This site asks a binder to do several things at once. It mixes greasy surface with exposed backbone and a few charged side chains, so a binder has to bury hydrophobic groups there while still pairing the charges and polar backbone groups it covers. The target was a ubiquitin-like protease family profile domain-containing protein from Cuscuta subgen. Cuscuta; proteases of this family cut ubiquitin-like modifiers from other proteins. The structures and the outcomes below were all computed, and no experiment stands behind them.

Target sequence: MTLIPYNTGNHWVLVAIDMAAETIYYLDSLGGIPSKDLEEIMNQGVTINHAQKSKKRLNLKWVRVMCPKQTGGVECGCFVMKYMKDIVSDVNRLK

Starting binder, an 88-residue minibinder: MDFNAEYYKNLSKDEGKLFAFGALGNEANAVKNGKPEEQKAFLEEEIKVLKKVDDKSIKKAIKAIEKIMKDPKKYKKYFKEGMKEILS

Folding the sequences together gives this model.
């Protein structure tokens, strides 16, 4: 599983990519949805990486993860760090 | 994001490529949708984290990010070139 902190402007989110499940998990402490730019970048990277290893069609899906939400406006980086620690400790928390 | 240095030391080759795509896309997105000066602190922190990682693909991403930071007007060119380098 690949963990990618991503800044959508002035806000940090976490993208978790599970290539075996062909699933991209999106964790946002403000409860938003992935932007079009973020989806395009991640879809391109995942599709190209898959094509180097397999001729089978990739059926990639995005899942918004229920995760702890921040109530203030400035702590998003701390939430991303917490999400990463939790996932490294138990990847099943995404499922 | 210093706590993640241990995570990045153990990346597989494929994980390194995916992370490199994300990091380069993060920089390109900062230029496309905003003023890179307003996001400079976040971008510099990302580069500091990436420089701690001993991964070929991430090193290629850093080179492309540095080119975008020096000449943001050509960010599409450097993004496209950087994506190609990461794949090679």
């Amino acid at each position: 599983m690949t963990l990618i902190p991503y800044n959508t402007g002035n806000h940090w989110v976490l993208v978790a990519i599970d290539m075996a499940a062909e699933t991209i998990y999106y964790l946002d402490s403000l409860g938003g949805i992935p932007s079009k730019d973020l989806e395009e970048i991640m879809n391109q990277g995942v599709t190209i990486n898959h094509a180097q290893k397999s001729k089978k069609r990739l059926n990639l899906k995005w899942v918004r993860v229920m995760c702890p939400k921040q109530t203030g406006g400035v702590e998003c980086g701390c939430f991303v760090m917490k999400y990463m620690k939790d996932i490294v400790s138990d990847v099943n928390r995404l499922k | 994001m210093d706590f993640n240095a241990e995570y990045y030391k153990n990346l597989s080759k494929d994980e390194g490529k995916l992370f490199a795509f994300g990091a380069l896309g993060n920089e390109a997105n900062a230029v496309k949708n905003g003023k890179p000066e307003e996001q400079k602190a976040f971008l510099e922190e990302e580069i500091k984290v990436l420089k701690k990682v001993d991964d070929k693909s991430i090193k290629k991403a850093i080179k492309a990010i540095e080119k975008i930071m020096k000449d943001p007007k050509k960010y599409k060119k450097y993004f496209k070139e950087g994506m190609k380098e990461i794949l090679s």

In the starting model, helix 1 of the binder did most of the work. Its Leu18 and Phe19 lay against hydrophobic target residues, including Ile17 and Val46 for the first and Leu3, Ile4 and Pro5 for the second. Its Asp14 and Lys32 formed salt bridges with the target's Lys53 and Asp37. The N-terminal loop, helix 2 and helix 4 added contacts around this core. This design was the first reference.

The Phe3Leu, Glu15Val, Phe19Tyr mutant looked like a worse binder than the reference, by prediction, and was not kept. In the reference, Phe3 in the N-terminal loop sat against the target's Met84 and Lys85. On helix 1, Glu15 hydrogen-bonded to the backbone of Met1 and Phe19 covered Leu3, Ile4 and Pro5. The mutant's interface could not be modelled with confidence, so its new contacts are unknown. Valine cannot replace a charged hydrogen-bonding group, which may have contributed, but the three substitutions were not separated.

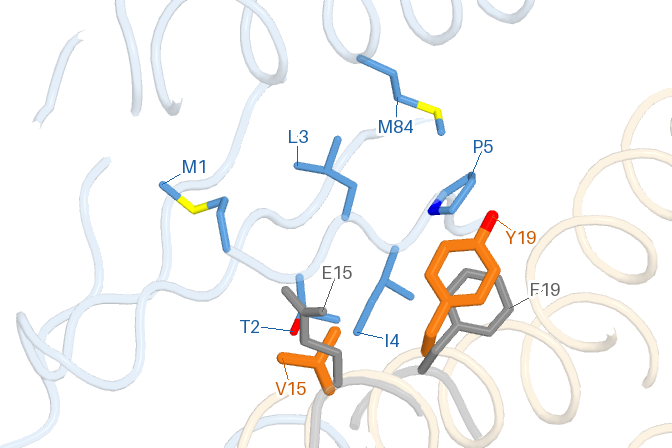
Close-up of Phe19Tyr and Glu15Val near target residues Met1, Thr2, Leu3, Ile4, Pro5 and Met84, with the old side chains gray, the new ones orange and the target's residues blue. In every panel, a dashed line is a polar contact in that particular model; the description keeps to bonds found in a majority of the models.

Carrying Phe21Ile, the binder was predicted to bind better than the reference, and it became the new reference. Residue 21 is on helix 1, where both the old phenylalanine and the new isoleucine rested on the target's Gly45. Elsewhere, the binder's Asp14 gained a hydrogen bond to Asn49 and its Gln39 met Asn7, while Asp14, Leu18 and Phe19 each gave up one packing contact. Isoleucine is smaller but still hydrophobic, so it plausibly suited this spot; the contacts alone do not account for the gain.

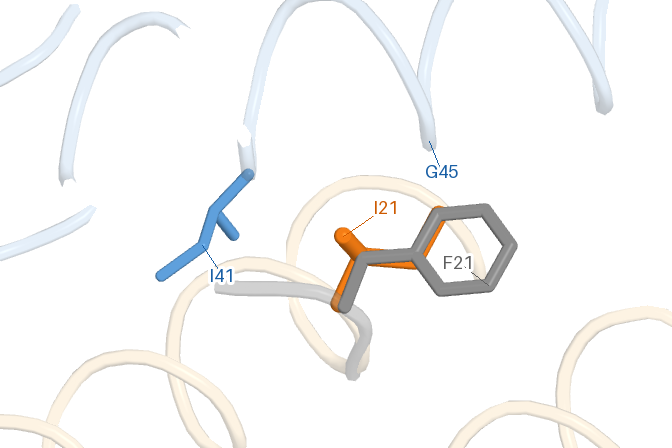
Close-up of Phe21Ile beside target residues Ile41 and Gly45.

Here is what Asp14His, Gly25Phe and Lys35Ser did together: they were predicted to lower affinity by a large margin, and the reference stood. On helix 1, Asp14 had paired with the target's Lys53 and hydrogen-bonded to Asn49, and Gly25 had lain close to Tyr6 and Ile41 with only slight contact. Lys35, in the loop after that helix, had rested on Gly9. No reliable interface emerged for the mutant. Losing the negative charge opposite Lys53 probably hurt, though the bulky phenylalanine or the shortened residue 35 could equally have been responsible.

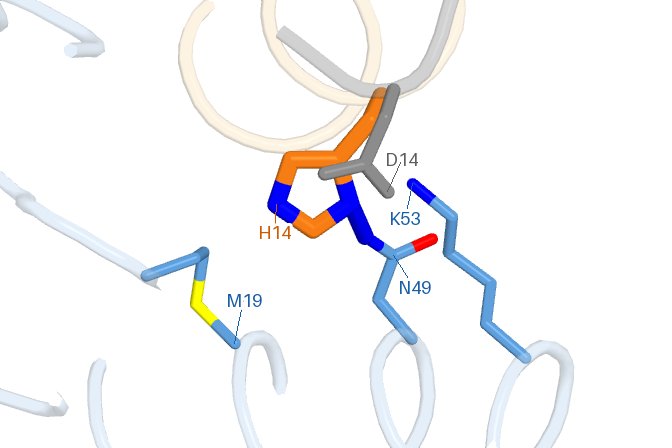
Close-up of Asp14His near target residues Met19, Asn49 and Lys53.

Binding to the target was examined for the Lys32His mutant, and the predicted result was a loss relative to the reference, which was retained. Lys32, on helix 1, had formed a salt bridge with the target's Asp37. The model of the histidine version was too uncertain to show what replaced it. Histidine is largely uncharged at neutral pH, so a weaker charge pairing with Asp37 is the likely reason.

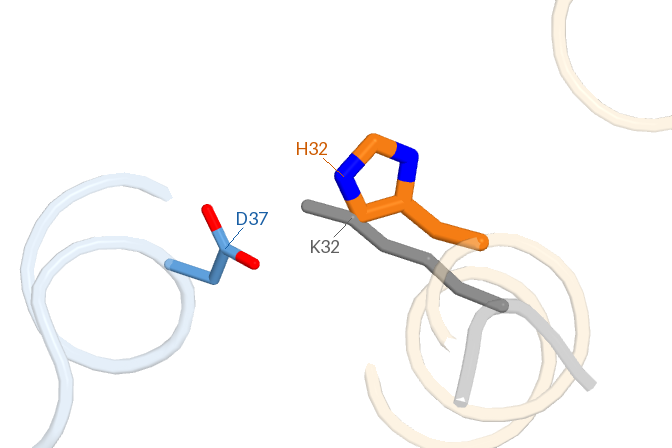
Close-up of Lys32His beside target residue Asp37.

The likely effect of Phe3Pro was weaker predicted binding, and the substitution was dropped. In the reference, Phe3 of the N-terminal loop lay against Met84, Lys85 and Val88 of the target. Where proline would sit could not be established. It is smaller than phenylalanine and has no aromatic ring, so it probably covered less of this largely hydrophobic patch.

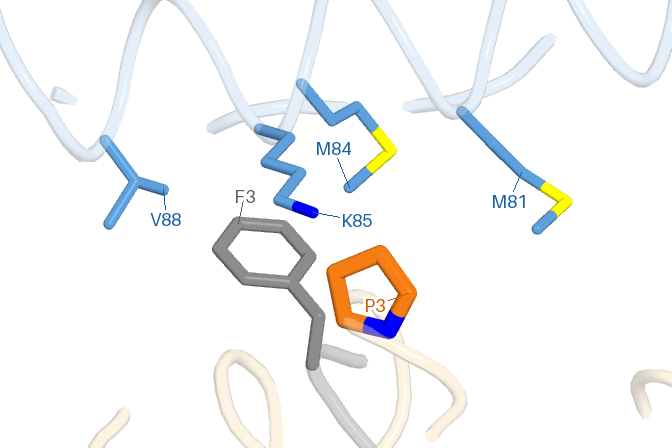
Close-up of Phe3Pro near target residues Met81, Met84, Lys85 and Val88.

The Ile21Ser mutant looked like a far worse binder than the reference in the prediction, so isoleucine stayed. This was the same helix 1 position that had earlier changed from phenylalanine, and Ile21 had been resting on the target's Gly45. The serine version gave no dependable interface. Serine is small and polar, and the loss of hydrophobic bulk is the probable cause.

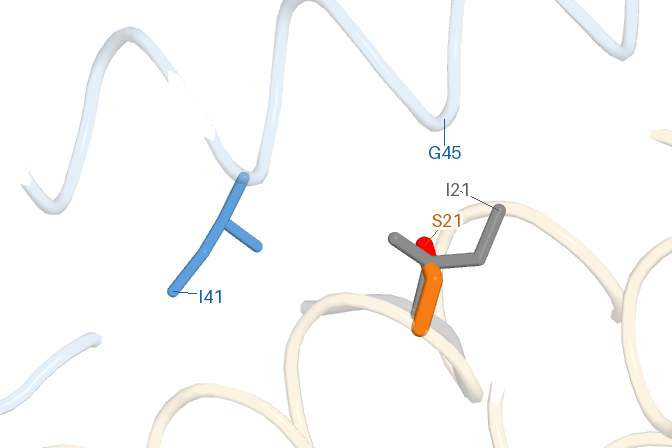
Close-up of Ile21Ser beside target residues Ile41 and Gly45.

Carrying Phe3Arg, Glu15Thr and Phe19Lys, the binder was predicted to bind far worse than the reference, which remained in place. Phe3 had covered Met84, Lys85 and Val88 of the target, Glu15 had hydrogen-bonded to the backbone of Met1, and Phe19 had packed against Ile4. The mutant's own contacts could not be resolved. Two aromatic side chains had become positively charged ones, a poor match for hydrophobic surface and, at residue 3, for nearby Lys85. That may explain the drop, but the share of each substitution is unknown.

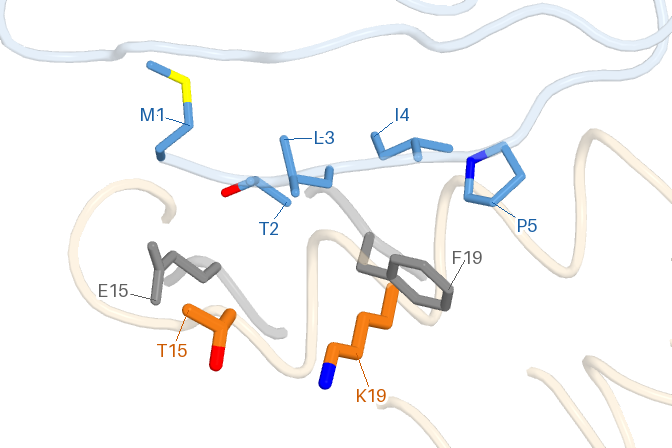
Close-up of Phe19Lys and Glu15Thr, with the variant laid onto the earlier design's pose, near target residues Met1, Thr2, Leu3, Ile4 and Pro5.

Here is what Leu87Glu did to this binder: it was predicted to lower affinity, and leucine was kept. Leu87 is near the end of helix 4, where its side chain had lain against the target's Ile48 and Asn49 while its backbone hydrogen-bonded to Gln52. The modelling did not settle on an interface for the glutamate version. Putting a negative charge where a hydrophobic group had met Ile48 is the likely problem.

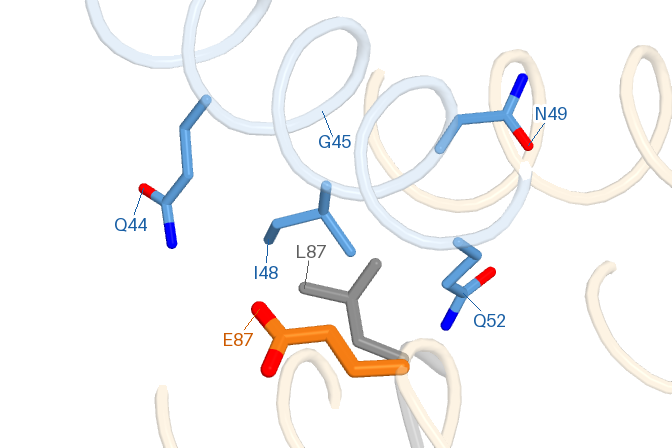
Close-up of Leu87Glu near target residues Gln44, Gly45, Ile48, Asn49 and Gln52.

Binding to the target was examined for the Gly25Ala mutant, and the result was a large predicted gain over the reference; alanine was carried forward. Glycine at this helix 1 position had made only marginal contact with Tyr6 and Ile41 of the target, whereas Ala25 packed against Ile41. The binder's Phe79 also reached Ile41 and its Ile21 reached Met42, while Asn26 lost its packing on Asn7. The added methyl group probably filled a little space beside Ile41 and gave the surface more hydrophobic cover.

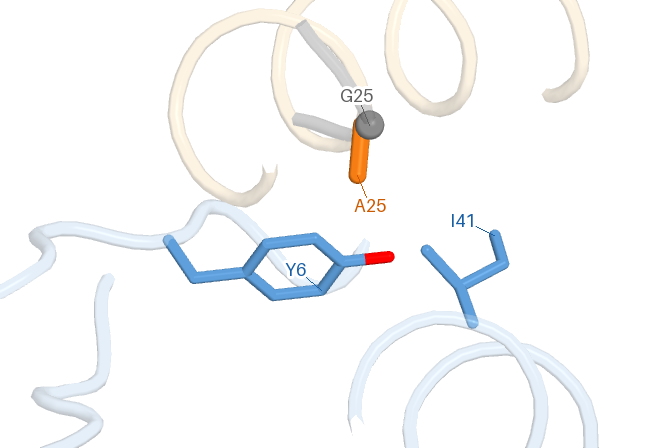
Close-up of Gly25Ala beside target residues Tyr6 and Ile41.

The likely effect of Asn26Met, Lys35Asn and Phe42Leu was binding neither stronger nor weaker, by prediction, and the reference was left unchanged. On helix 1, Asn26 had hydrogen-bonded to the backbone of the target's Asn7 and touched Tyr6; Met26 instead packed among Ile4, Tyr6, Val13, Val15 and Met42. Lys35 lost its hydrogen bond to the backbone of Gly9, and the asparagine found no lasting partner. On helix 2, residue 42 moved from Pro5 and Trp12 to Asn7 and Gly9. The whole pose shifted, so the new hydrophobic contacts may simply have offset the lost polar ones.

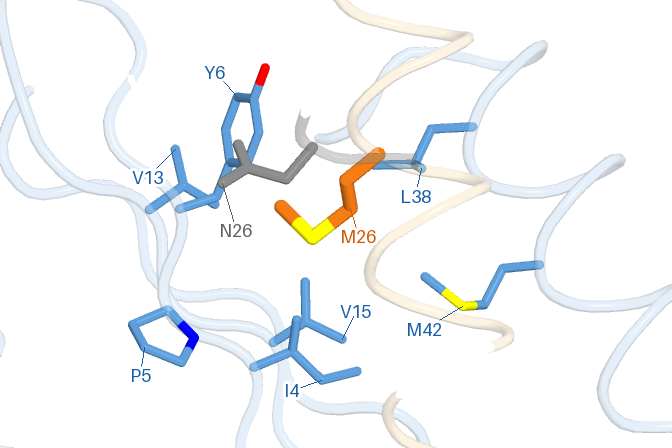
Close-up of Asn26Met near target residues Ile4, Pro5, Tyr6, Val13, Val15, Leu38 and Met42.

The Tyr7Lys, Gln39Leu, Glu46Met mutant looked like a far better binder than the reference in the prediction, and it became the new reference. In the N-terminal loop, Tyr7 had packed on the target's Leu3 and hydrogen-bonded to the backbone of Met1 and Leu3; Lys7 made no lasting contact, but the neighboring Tyr8 took over both kinds of contact with Leu3. On helix 2, Leu39 covered Asn7 as well as Trp12, and Met46 only grazed Ile4. Glu15 and Lys17 lost hydrogen bonds to the target. Leucine's hydrophobic match to Trp12 may have helped, but the gain belongs to the set.

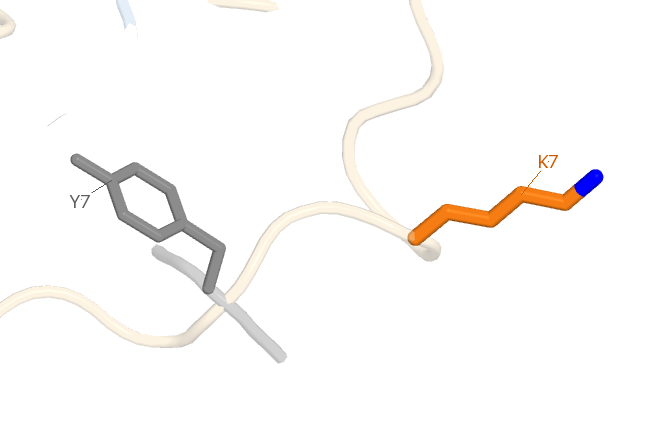
Close-up of Tyr7Lys, with the old binder laid onto the new pose and no target residue close enough to be drawn.

Carrying Ala28Lys, the binder was predicted to bind like the reference, so the change was not adopted. Ala28, on helix 1, had made no lasting contact with the target. Lys28 formed a salt bridge with Asp37, while the binder's Lys35 lost a hydrogen bond to Asn10. Because Lys32 already paired with Asp37 in the reference, a second positive charge there may have added little.

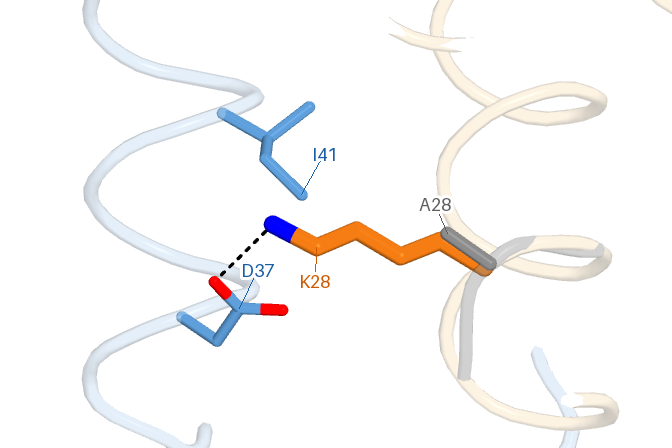
Close-up of Ala28Lys near target residues Asp37 and Ile41.

Here is what Ala28Lys, Pro36Leu and Tyr75Ala did in combination: they were predicted to keep affinity about unchanged, and the reference stayed. This time Lys28 only brushed the target's Ile41 and did not pair with Asp37. Residue 36, on helix 2, and residue 75, on helix 4, had no stable target contact before or after. Lys35 exchanged its hydrogen bond to Asn10 for one to the backbone of Gly9. With so little changed at the interface, a similar result is unsurprising.

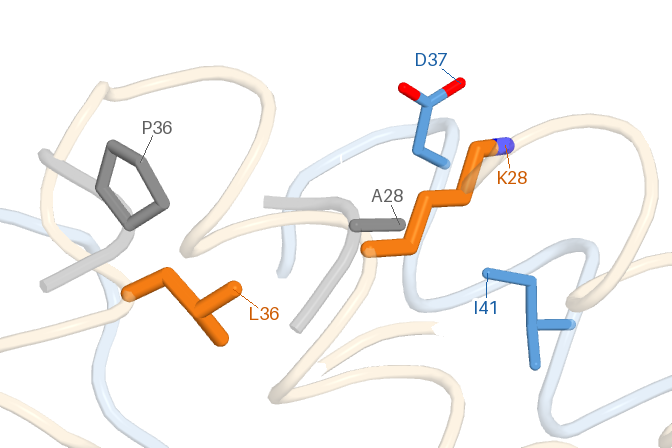
Close-up of Ala28Lys and Pro36Leu near target residues Asp37 and Ile41.

Binding to the target was examined for the Glu15Val mutant, and the result was a large predicted loss relative to the reference, which kept its glutamate. On helix 1, Glu15 had touched Met1 and Thr2 of the target only lightly, and Val15 packed on Thr2. Nearby, however, the binder's Tyr8 lost its hydrogen bond and packing at Leu3, and Lys9 lost its hydrogen bond to the backbone of Met1. Those losses fit the predicted drop, though the contacts do not show why removing the charge caused them.

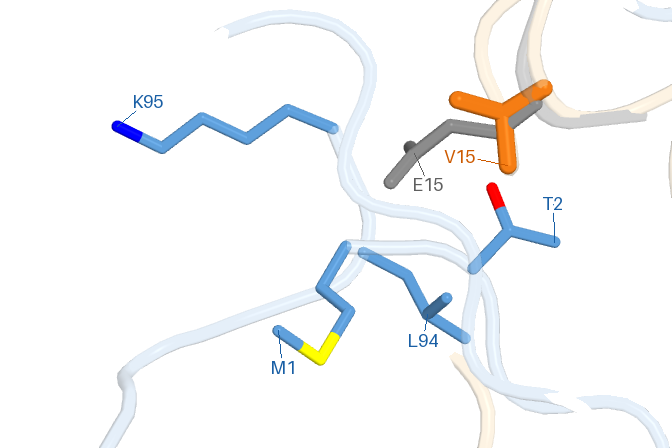
Close-up of Glu15Val near target residues Met1, Thr2, Leu94 and Lys95.

The likely effect of Asn26Tyr, Lys32Arg and Phe79Lys was much weaker predicted binding, and none of the three was kept. On helix 1, Asn26 had hydrogen-bonded to the backbone of the target's Pro5 and Asn7, and Lys32 had paired with Asp37. Phe79, on helix 4, had packed on Ile41. The mutant's interface remained unresolved. Arginine preserves the positive charge, so the larger tyrosine or the charged lysine facing Ile41 seems a likelier source of trouble, but nothing here separates them.

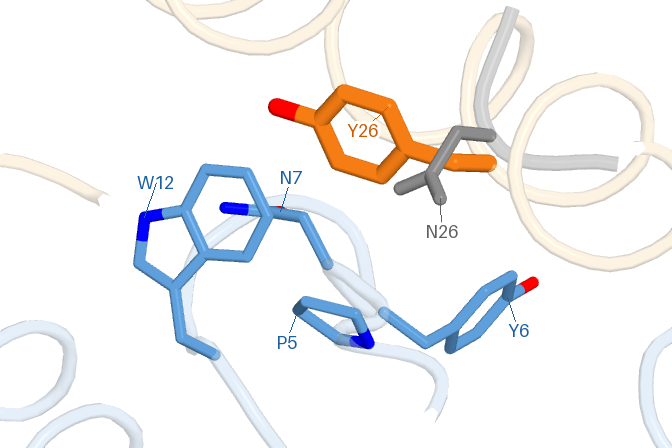
Close-up of Asn26Tyr near target residues Pro5, Tyr6, Asn7 and Trp12.

The Tyr8Met, Phe19Thr, Ala25Tyr mutant looked like a far worse binder than the reference, again by prediction, and the reference was retained. Tyr8 in the N-terminal loop had hydrogen-bonded to the backbone of the target's Leu3 and packed on Leu3 and Met84. On helix 1, Phe19 had made light contact with Thr2, Leu3 and Ile4, and Ala25 had packed on Ile41. The new arrangement could not be modelled reliably. Methionine lacks tyrosine's hydroxyl group, and tyrosine is much bulkier than alanine; either change could have hurt.

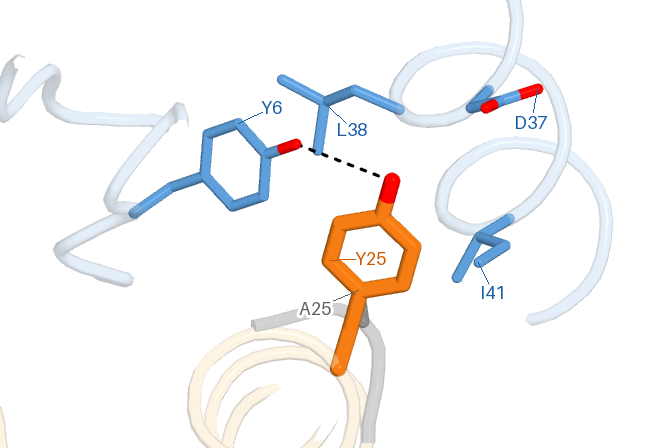
Close-up of Ala25Tyr near target residues Tyr6, Asp37, Leu38 and Ile41.

Carrying Asp2Asn, the binder was predicted to bind like the reference, and aspartate stayed. Residue 2, in the N-terminal loop, made only slight contact with the target's Met81 in either form. The substitution removed a negative charge, but that charge had no partner on the target, which fits the lack of effect.

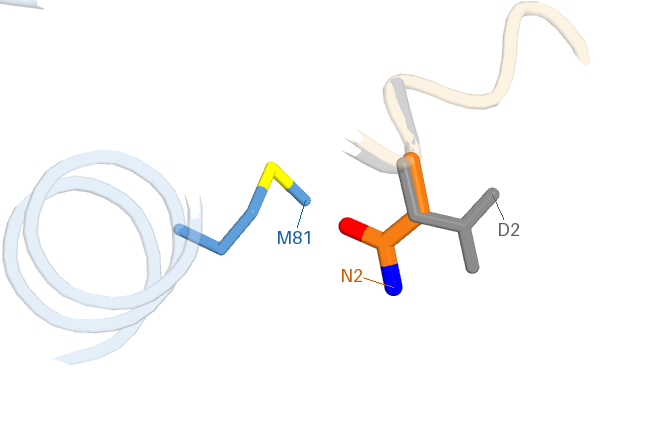
Close-up of Asp2Asn beside target residue Met81.

Here is what Glu37Lys did to this binder: it was predicted to keep affinity about unchanged, and the reference was not replaced. Residue 37, on helix 2, had no stable contact with the target as glutamate or as lysine. Even a reversal of charge probably matters little this far from the interface.

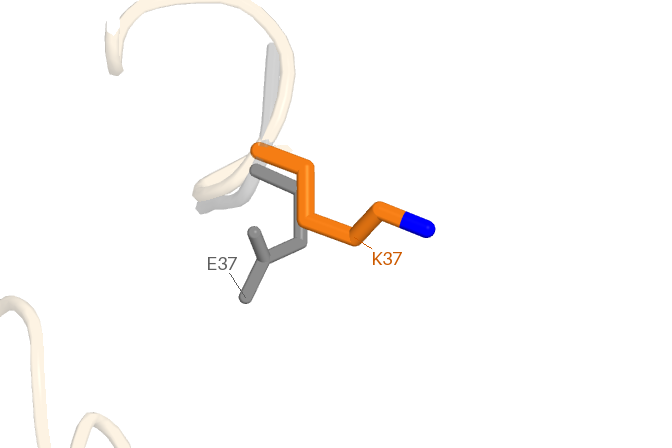
Close-up of Glu37Lys, with no target residue close enough to be drawn.

The best design overall was therefore the Tyr7Lys, Gln39Leu, Glu46Met mutant, which also carried Phe21Ile and Gly25Ala. It was predicted to bind far better than the starting design, with a confidently modelled interface.

Final binder sequence: MDFNAEKYKNLSKDEGKLFAIGALANEANAVKNGKPEELKAFLEEMIKVLKKVDDKSIKKAIKAIEKIMKDPKKYKKYFKEGMKEILS

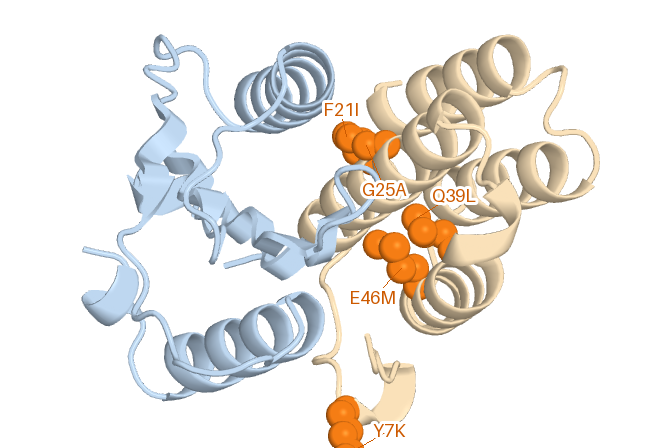
The whole final complex, with the target pale blue, the binder pale orange and the side chains that differ from the start shown as orange spheres.

For this target, the predictions favored a binder whose helix 1 is hydrophobic and closely fitted around the target's Ile41, Met42 and Gly45. Position 21 wanted hydrophobic bulk: isoleucine did better than phenylalanine, and serine did far worse. Position 25 favored alanine over glycine, while phenylalanine and tyrosine there appeared only in losing combinations. Leu87 suited the surface around Ile48, where glutamate was unfavorable. Phe3 was preferred to proline beside Met84, and its replacement by leucine or arginine was tried only within losing sets. Phe19 was likewise replaced only in such sets, so its own importance is unproven. Leu39 made sensible contact with Trp12, but its benefit was never separated from its two companions.

Polar and charged positions needed equal care. Lys32 opposite Asp37 was favored over histidine, whereas an extra lysine at position 28 brought no predicted gain. Glu15 was worth keeping, since valine alone was predicted to be much worse in the later design. Asp14 opposite Lys53 and Asn26 near the backbone of Pro5 and Asn7 look useful from their contacts, but they were changed only in combinations, and one set containing Asn26Met broke even. What to avoid, on this evidence, is placing polar or charged groups against the hydrophobic patches, or removing a charge that has a partner. Positions 2 and 37, with little or no contact, tolerated a change of charge and offered little to gain.